# Side-chain edits in a minibinder against a Cytophagales antitoxin-domain protein

The target is a protein from Cytophagales that contains an antitoxin Xre/MbcA/ParS-like toxin-binding domain. The sequence used here may be only one domain of it. The site lies mainly toward its C-terminal end, where helices and loops present hydrophobic side chains among acidic and basic ones.

Target sequence: MATISQPPAQGSSPASARRRVTQPAGPAKTAYQPQRATSFAIIEQAQKGVPTQQVDQLAELLGISFKEMAIVLQVAERTLHRFRSEGQLDQQTSERLLLLENLTAHGLLVFDGRAEALADWLRYPLRELKGQAPLQWLNTISGFSLVDDVLTRIEYGVYS

Starting binder, a 63-residue helical miniprotein: MEYEEKLEKVFEEAKEKAKTKEEKKKLARKLMFLAFYFIEENPGLAKLIIRFANSLEDEVEAQ

A model of the two together, with the target as the first chain:
Amino acid sequence: MATISQPPAQGSSPASARRRVTQPAGPAKTAYQPQRATSFAIIEQAQKGVPTQQVDQLAELLGISFKEMAIVLQVAERTLHRFRSEGQLDQQTSERLLLLENLTAHGLLVFDGRAEALADWLRYPLRELKGQAPLQWLNTISGFSLVDDVLTRIEYGVYS
Amino acid sequence: MEYEEKLEKVFEEAKEKAKTKEEKKKLARKLMFLAFYFIEENPGLAKLIIRFANSLEDEVEAQ
């Protein structure tokens, strides 16, 4: 028997690459750590424009694809590609990214800094979200508040 | 709470059976999904499971 079959070119590696980003591996110079921010800080940062690099950092942290990120940011994938070549997001896209970053910081607090747990939670259907996962609601501005309210209830509901 | 002590004992026994780093990581993730299941209806239990899952991950990182 001499039949040789090639394994699939890319099996499972990218999905398991979501390691703990709050713990830099080896000589990494700077680890991306999302921070909670006030509305005033978000507005100010959005007006300045956010470097497109933060889109990739946040997508990697949350385990979401480029397509999913474009949906969250409410831009066409082609537009998001253009922002990568320009290096900076426009004001509206920056604000959505900063809202997602703020939500991520809250989620990390709830899950004790475990980015993989937060990423898994974002895809876990909840009854209070009409049987849909939190990520499915982040295509609208009201969805960010909706999901953040869930995180708040988890944070305070589990402390009594 | 009475159930808290019994559950901690069960978690410790499961931890003893997960001997490799890979087994411990797998157990921690399974525990986290179990916590998600309880998060809406029994947040106290969910919190306990999250703590144990995180403790197990801390152990893997400290290795």

The binder meets the target through its second and third helices. Each variant is made from the parent, the best design so far, and compared with it. All structures and effects on binding come from a computational model, and none has been measured.

1. The first variant changes Tyr37 to His and Asn54 to Met. Tyr37, on the binder's helix 2, only grazes the target's Tyr124, while Asn54, on helix 3, hydrogen-bonds to the target's Asp112 and makes a backbone hydrogen bond with Arg114. The variant is predicted to bind more weakly and is set aside. The model cannot place it with confidence, so there are no new contacts to read. Methionine is poorly equipped to replace an amide's hydrogen bonding, which may matter, but the edits cannot be judged separately.

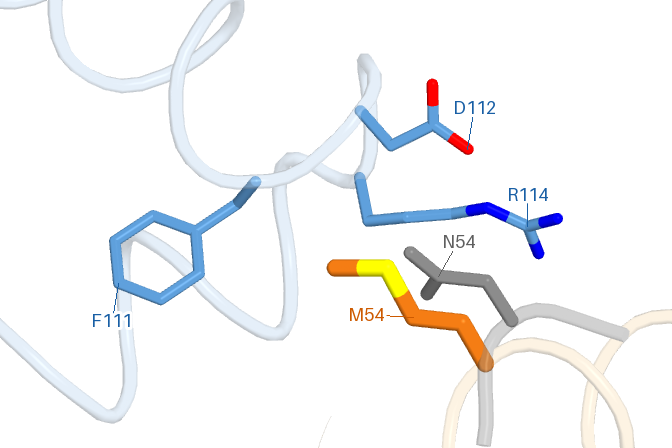
Asn54 to Met beside the target's Phe111, Asp112 and Arg114, with the old side chain gray, the new one orange and target residues blue, as in all close-ups. Throughout, dashed lines are the polar contacts of just the one model drawn; the text counts only contacts that most of the models share.

2. Lys26 to Glu reverses a charge on helix 2, at a residue with no lasting contact with the target. The edit is predicted to be tolerated, with binding about unchanged, and the parent stays. Glu26 also makes no steady contact, which probably explains why its charge matters so little.

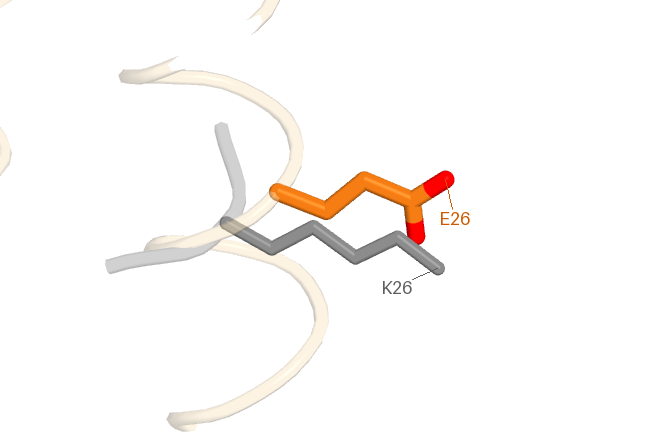
Lys26 to Glu, with no target residue near enough to be drawn.

3. Glu40 to Pro alters the end of helix 2. The glutamate lies against the target's Leu126, Arg127 and Glu128 and hydrogen-bonds to the backbone of the last two, despite sharing Glu128's charge. Weaker binding is predicted, and the edit is dropped. No reliable pose emerges. Proline has no polar side chain to offer that loop and may also distort the helix.

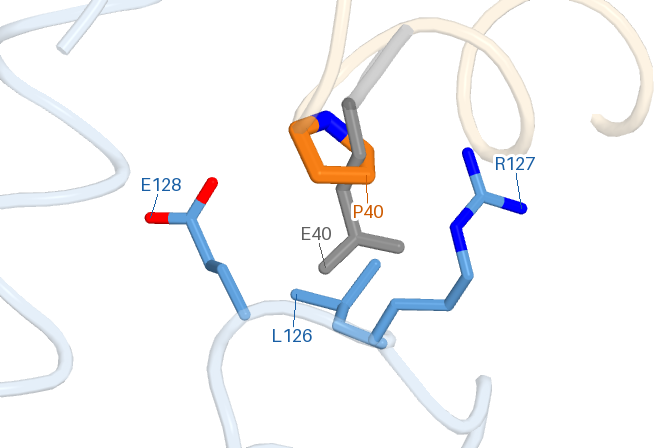
Glu40 to Pro near the target's Leu126, Arg127 and Glu128.

4. This variant pairs Phe33 to His with Lys47 to Ser. Phe33, on helix 2, rests on the target's Asp120 and Tyr124, whereas Lys47, on helix 3, has no stable partner there. The pair is predicted to be severely damaging and is discarded. The model finds no convincing placement. Making a contacting ring smaller and more polar is the likelier cause, though the serine could contribute.

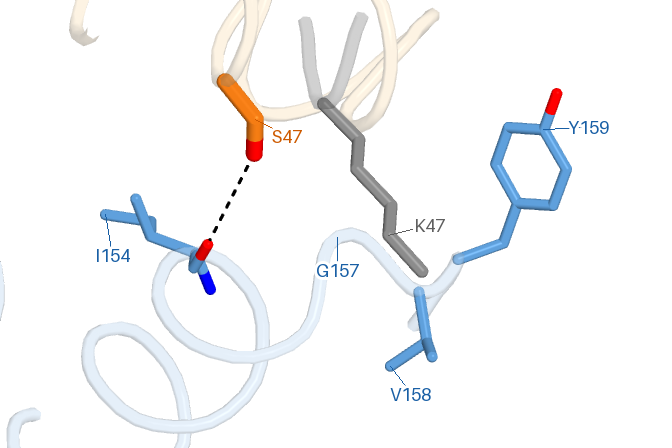
Lys47 to Ser near the target's Ile154, Gly157, Val158 and Tyr159.

5. Phe36 to Arg comes with Ile50 to Leu. Phe36, on helix 2, nestles among the target's Phe111, Asp120, Trp121 and Tyr124, and Ile50 reaches the same Phe111 from helix 3. The variant is predicted to bind much more weakly, so neither edit is kept. Its pose is uncertain. Burying a charge among aromatic rings is probably costly even with Asp120 nearby, although leucine's different branching may also disturb the fit.

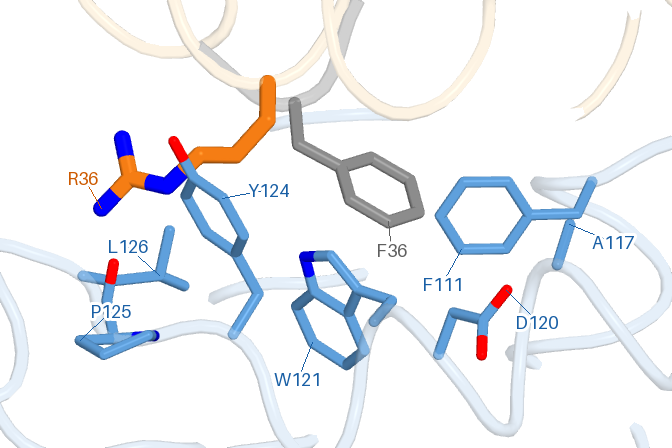
Phe36 to Arg, laid onto the parent's pose, with the target's Phe111, Ala117, Asp120, Trp121, Tyr124, Pro125 and Leu126.

6. Next come Ile39 to Val and Asn54 to Ser. Ile39, on helix 2, touches the target's Ile154, and Asn54 bonds to its Asp112 and Arg114. This variant is predicted to bind much more tightly and becomes the parent. Val39 keeps the contact with Ile154. Ser54 retains the earlier hydrogen bonds, adds another to Arg114 and sits snugly against Asp112. Elsewhere, the binder's Lys47 now meets the target's Glu155, and the binder's Glu57 forms a salt bridge with Arg114. Shorter side chains may let the helices settle closer to the target, but the credit belongs to the pair.

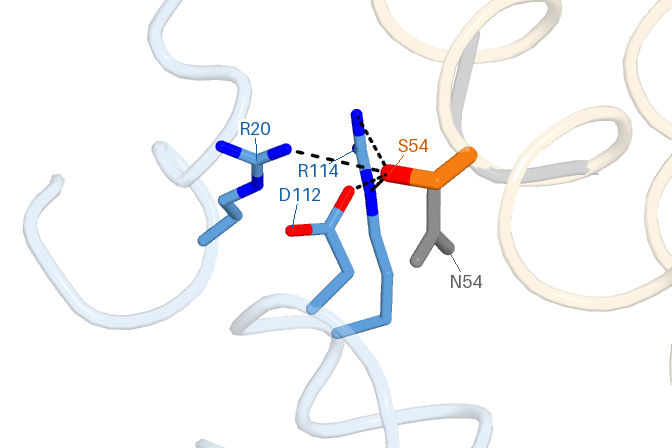
Asn54 to Ser, with the old binder laid onto the new pose, beside the target's Arg20, Asp112 and Arg114.

7. Phe36 to His is a lone edit to the ring that sits among the target's Phe111, Asp120, Trp121 and Tyr124. It is predicted to be highly damaging and is not carried forward. The model no longer settles on a pose. Histidine is aromatic, but smaller and more polar than phenylalanine. Taken with the arginine variant, this suggests that the pocket needs a large, nonpolar side chain.

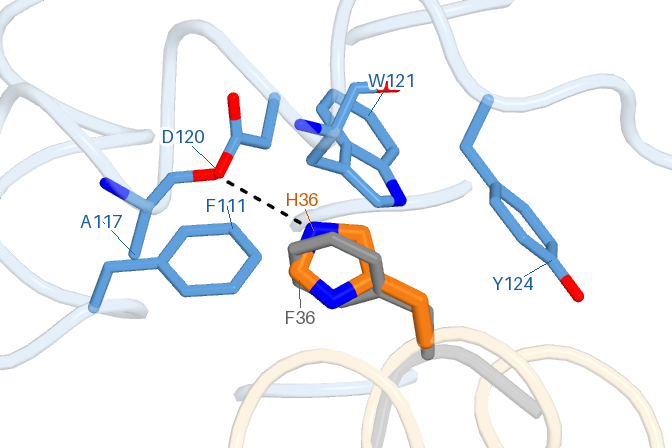
Phe36 to His among the target's Phe111, Ala117, Asp120, Trp121 and Tyr124.

8. Glu40 to Asp shortens the side chain by one carbon. In this parent, Glu40 lies along the target's loop from Leu126 to Glu128, hydrogen-bonds to its backbone and forms a salt bridge with Arg127. The edit is predicted to be advantageous, and the variant is the new parent. Asp40 keeps the packing and the hydrogen bonds, and remains near Glu128's like charge, but loses the salt bridge. The pose shifts, and the binder's Val39 gains a contact with Leu126. A shorter carboxylate plausibly holds the loop at closer range, and that fit seems to outweigh the lost charge pair.

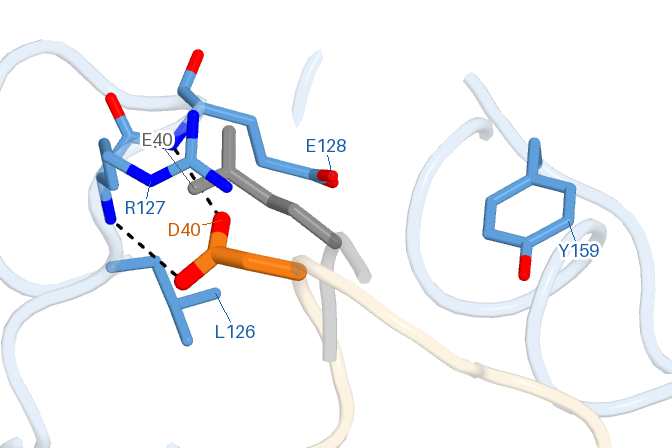
Glu40 to Asp with the target's Leu126, Arg127, Glu128 and Tyr159.

9. Tyr3 to Glu replaces a residue on helix 1 that has no regular contact with the target. Predicted binding is essentially the same, so the parent is retained. Glu3 stays clear of the target too, consistent with this position having little part in the interface.

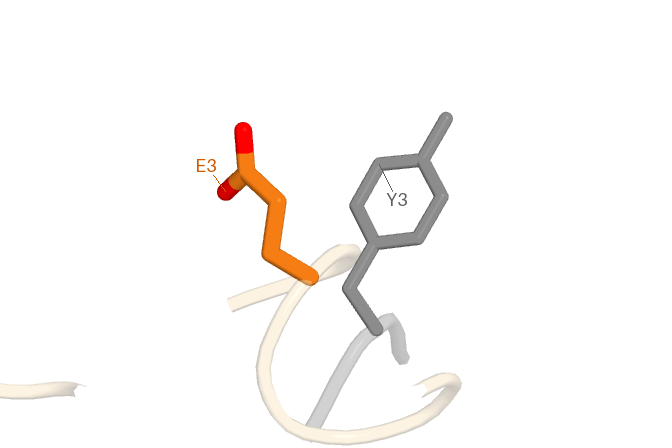
Tyr3 to Glu, with the old binder laid onto the new pose and no target residue close enough to show.

10. Tyr37 to Ala is combined with Asp40 to Arg. Tyr37 brushes the target's Tyr124, and Asp40 holds the backbone of its Arg127 and Glu128 while touching Leu126. The combination is predicted to bind more weakly and is left behind. Ala37 still brushes Tyr124. Arg40 lies against Arg127 and Glu128, with a backbone hydrogen bond to Glu128 alone, and both it and the binder's Val39 are out of contact with Leu126. The contact changes point toward position 40, where removing the like charge beside Glu128 may not repay a looser hold on the loop.

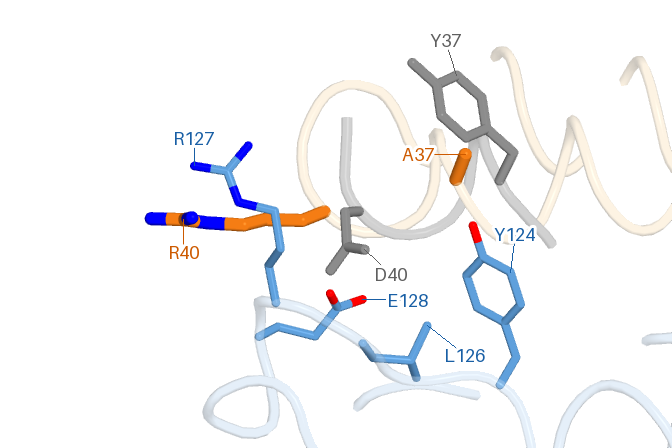
Asp40 to Arg and Tyr37 to Ala with the target's Tyr124, Leu126, Arg127 and Glu128.

11. Asp40 to Glu and Ser54 to Asn restore two starting residues. Asp40 engages the target's Leu126 to Glu128, and Ser54 its Asp112 and Arg114. The prediction is much weaker binding, and the parent stands. In a shifted pose, Glu40 reaches only Glu128, and Asn54 lacks serine's extra hydrogen bond to Arg114. The binder also loses Val39's contact with Leu126, Pro43's with Val158 and Glu57's salt bridge with Arg114. Val39 is still present, so it appears insufficient without the short side chains at 40 and 54.

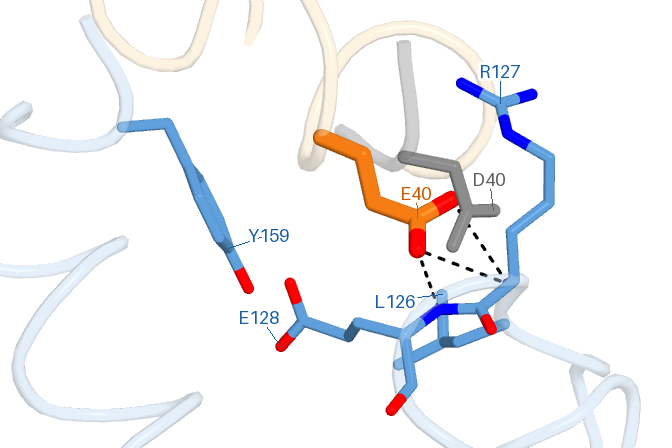
Asp40 to Glu with the target's Leu126, Arg127, Glu128 and Tyr159.

12. Tyr3 to Glu returns, this time with Arg29 to Lys. Tyr3 lies away from the interface, and Arg29, on helix 2, makes only slight contact with the target's Asp120 in this parent. The variant is predicted to bind more tightly, and both edits pass into the new parent. Glu3 still has no steady contact, while Lys29 forms salt bridges with the target's Glu116 and Asp120. Since Tyr3 to Glu alone made little difference to the same parent, the lysine is the probable source of the gain, perhaps because its compact charged tip fits between the two acids.

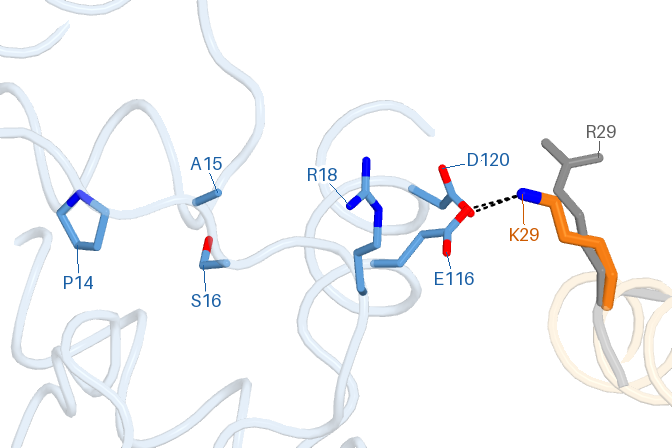
Arg29 to Lys with the target's Pro14, Ala15, Ser16, Arg18, Glu116 and Asp120.

13. Phe33 to Asn is tried with Glu57 to Phe. Phe33 covers the target's Asp120 and Tyr124, and Glu57, on helix 3, lies against its Arg114 in a salt bridge. Together the edits are predicted to be damaging, and neither is adopted. Asn33 makes no steady contact, and Phe57 touches Arg114 but cannot pair with its charge. The binder's Lys29 also loses its bridge to Asp120, and Asp40 its packing against Glu128. Either edit could account for the decline.

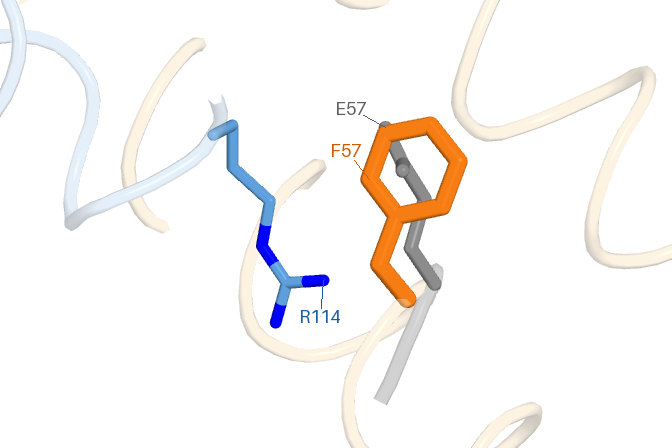
Glu57 to Phe beside the target's Arg114.

14. Phe33 to Asn is now paired with Pro43 to Ala. Phe33 contacts the target's Asp120 and Tyr124, while Pro43, at the start of helix 3, leans on its Arg153. This variant is predicted to bind more weakly, leaving the parent in place. Ala43 preserves the contact with Arg153, but Asn33 again disengages and the binder's Asp40 again loses its packing against Glu128. The repeated pattern implicates the missing phenylalanine, although that edit is never tested alone.

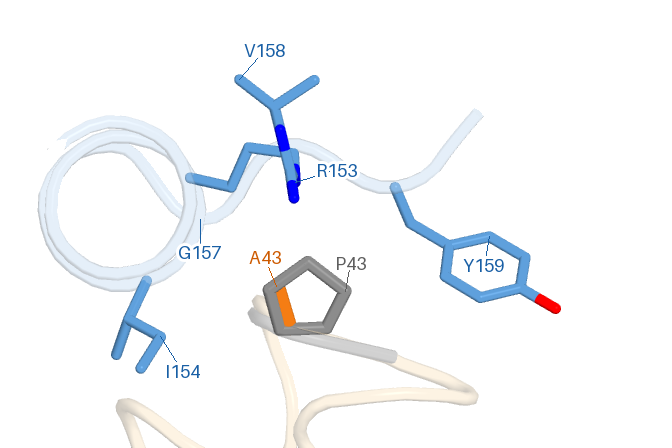
Pro43 to Ala with the target's Arg153, Ile154, Gly157, Val158 and Tyr159.

15. Asp40 to Asn removes a negative charge and Pro43 to Glu adds one. Asp40 spans the target's Leu126 to Glu128, and Pro43 touches its Arg153. Much weaker binding is predicted, and both edits are dropped. Asn40 loses the contact with Leu126 and the hydrogen bond to Arg127's backbone. Glu43 touches Arg153 and Ile154 and gains a salt bridge with the arginine, but comes close to the target's acidic Glu128. The binder's Ser54 also loses a hydrogen bond to Arg114. The new bridge apparently cannot offset these costs.

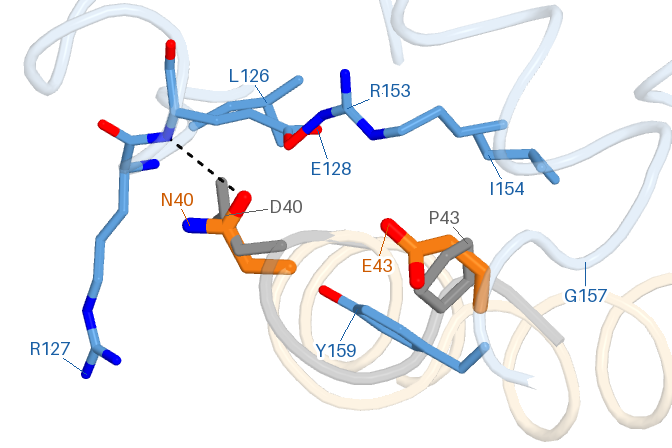
Asp40 to Asn and Pro43 to Glu with the target's Leu126, Arg127, Glu128, Arg153, Ile154, Gly157 and Tyr159.

16. Glu41 to Arg accompanies Ser54 to Glu. Glu41, on helix 2, forms a salt bridge with the target's Arg127, and Ser54 hydrogen-bonds to its Arg20, Asp112 and Arg114. The pair is predicted to be strongly damaging and is not kept. Arg41 now lies against Arg127, and Glu54 against Asp112 with none of serine's hydrogen bonds. The binder's Asp40 gains a backbone hydrogen bond to Arg127, but each edit has replaced an attraction with a like-charge encounter, so both probably contribute.

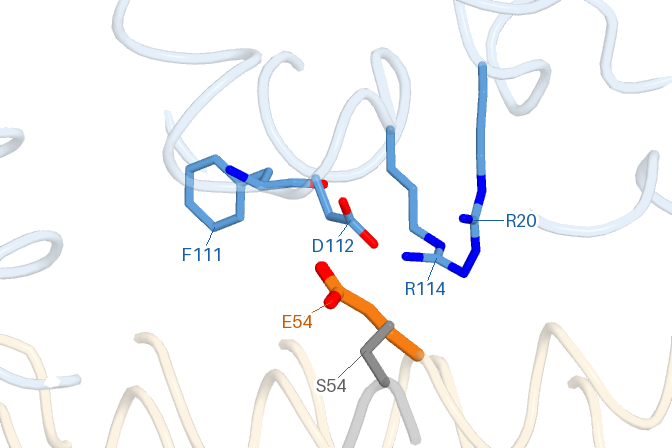
Ser54 to Glu with the target's Arg20, Phe111, Asp112 and Arg114.

The best design overall is variant 12, which carries Tyr3 to Glu, Arg29 to Lys, Ile39 to Val, Glu40 to Asp and Asn54 to Ser. It is predicted to bind much more tightly than the starting binder, and its interface is modelled with confidence.

Final binder: MEEEEKLEKVFEEAKEKAKTKEEKKKLAKKLMFLAFYFVDENPGLAKLIIRFASSLEDEVEAQ

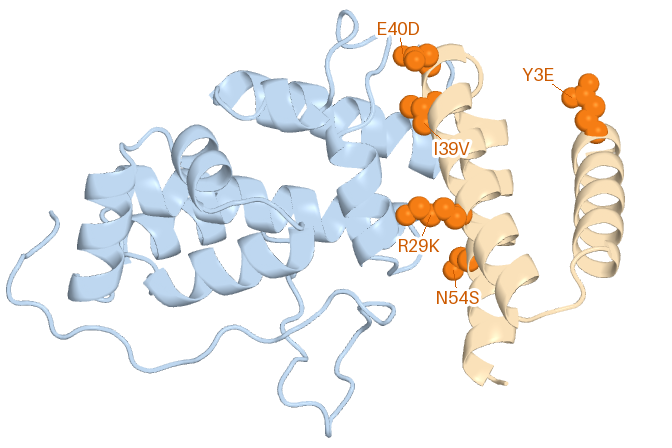
The whole final complex, with the target pale blue, the binder pale orange and side chains that differ from the start as orange spheres.

The predictions favor a nonpolar center on the binder. Phe36 has the clearest support, filling the pocket formed by the target's Phe111, Trp121 and Tyr124, and Phe33 appears useful beside it. The binder's Met32 and Ile50 also cover Phe111, and Val39 meets Leu126 and Ile154, though none of these three is tested alone.

Around that center, the predictions favor short polar side chains close to the target: aspartate at binder position 40 for the backbone of Arg127 and Glu128, and probably serine at 54 for Arg20, Asp112 and Arg114. At the edges they favor matching charges, with the binder's Lys29 facing Glu116 and Asp120, Glu41 facing Arg127, and Glu57, Asp58 and Glu61 around Arg114. Positions 3 and 26 accept glutamate with little predicted effect.

The changes to avoid, on these predictions, are polar replacements for Phe36 and probably Phe33, proline or longer side chains at 40, and larger ones at 54. New like-charge pairs against the target's Asp112 or Arg127 also look unfavorable, and an added salt bridge seems to help only if the surrounding fit survives.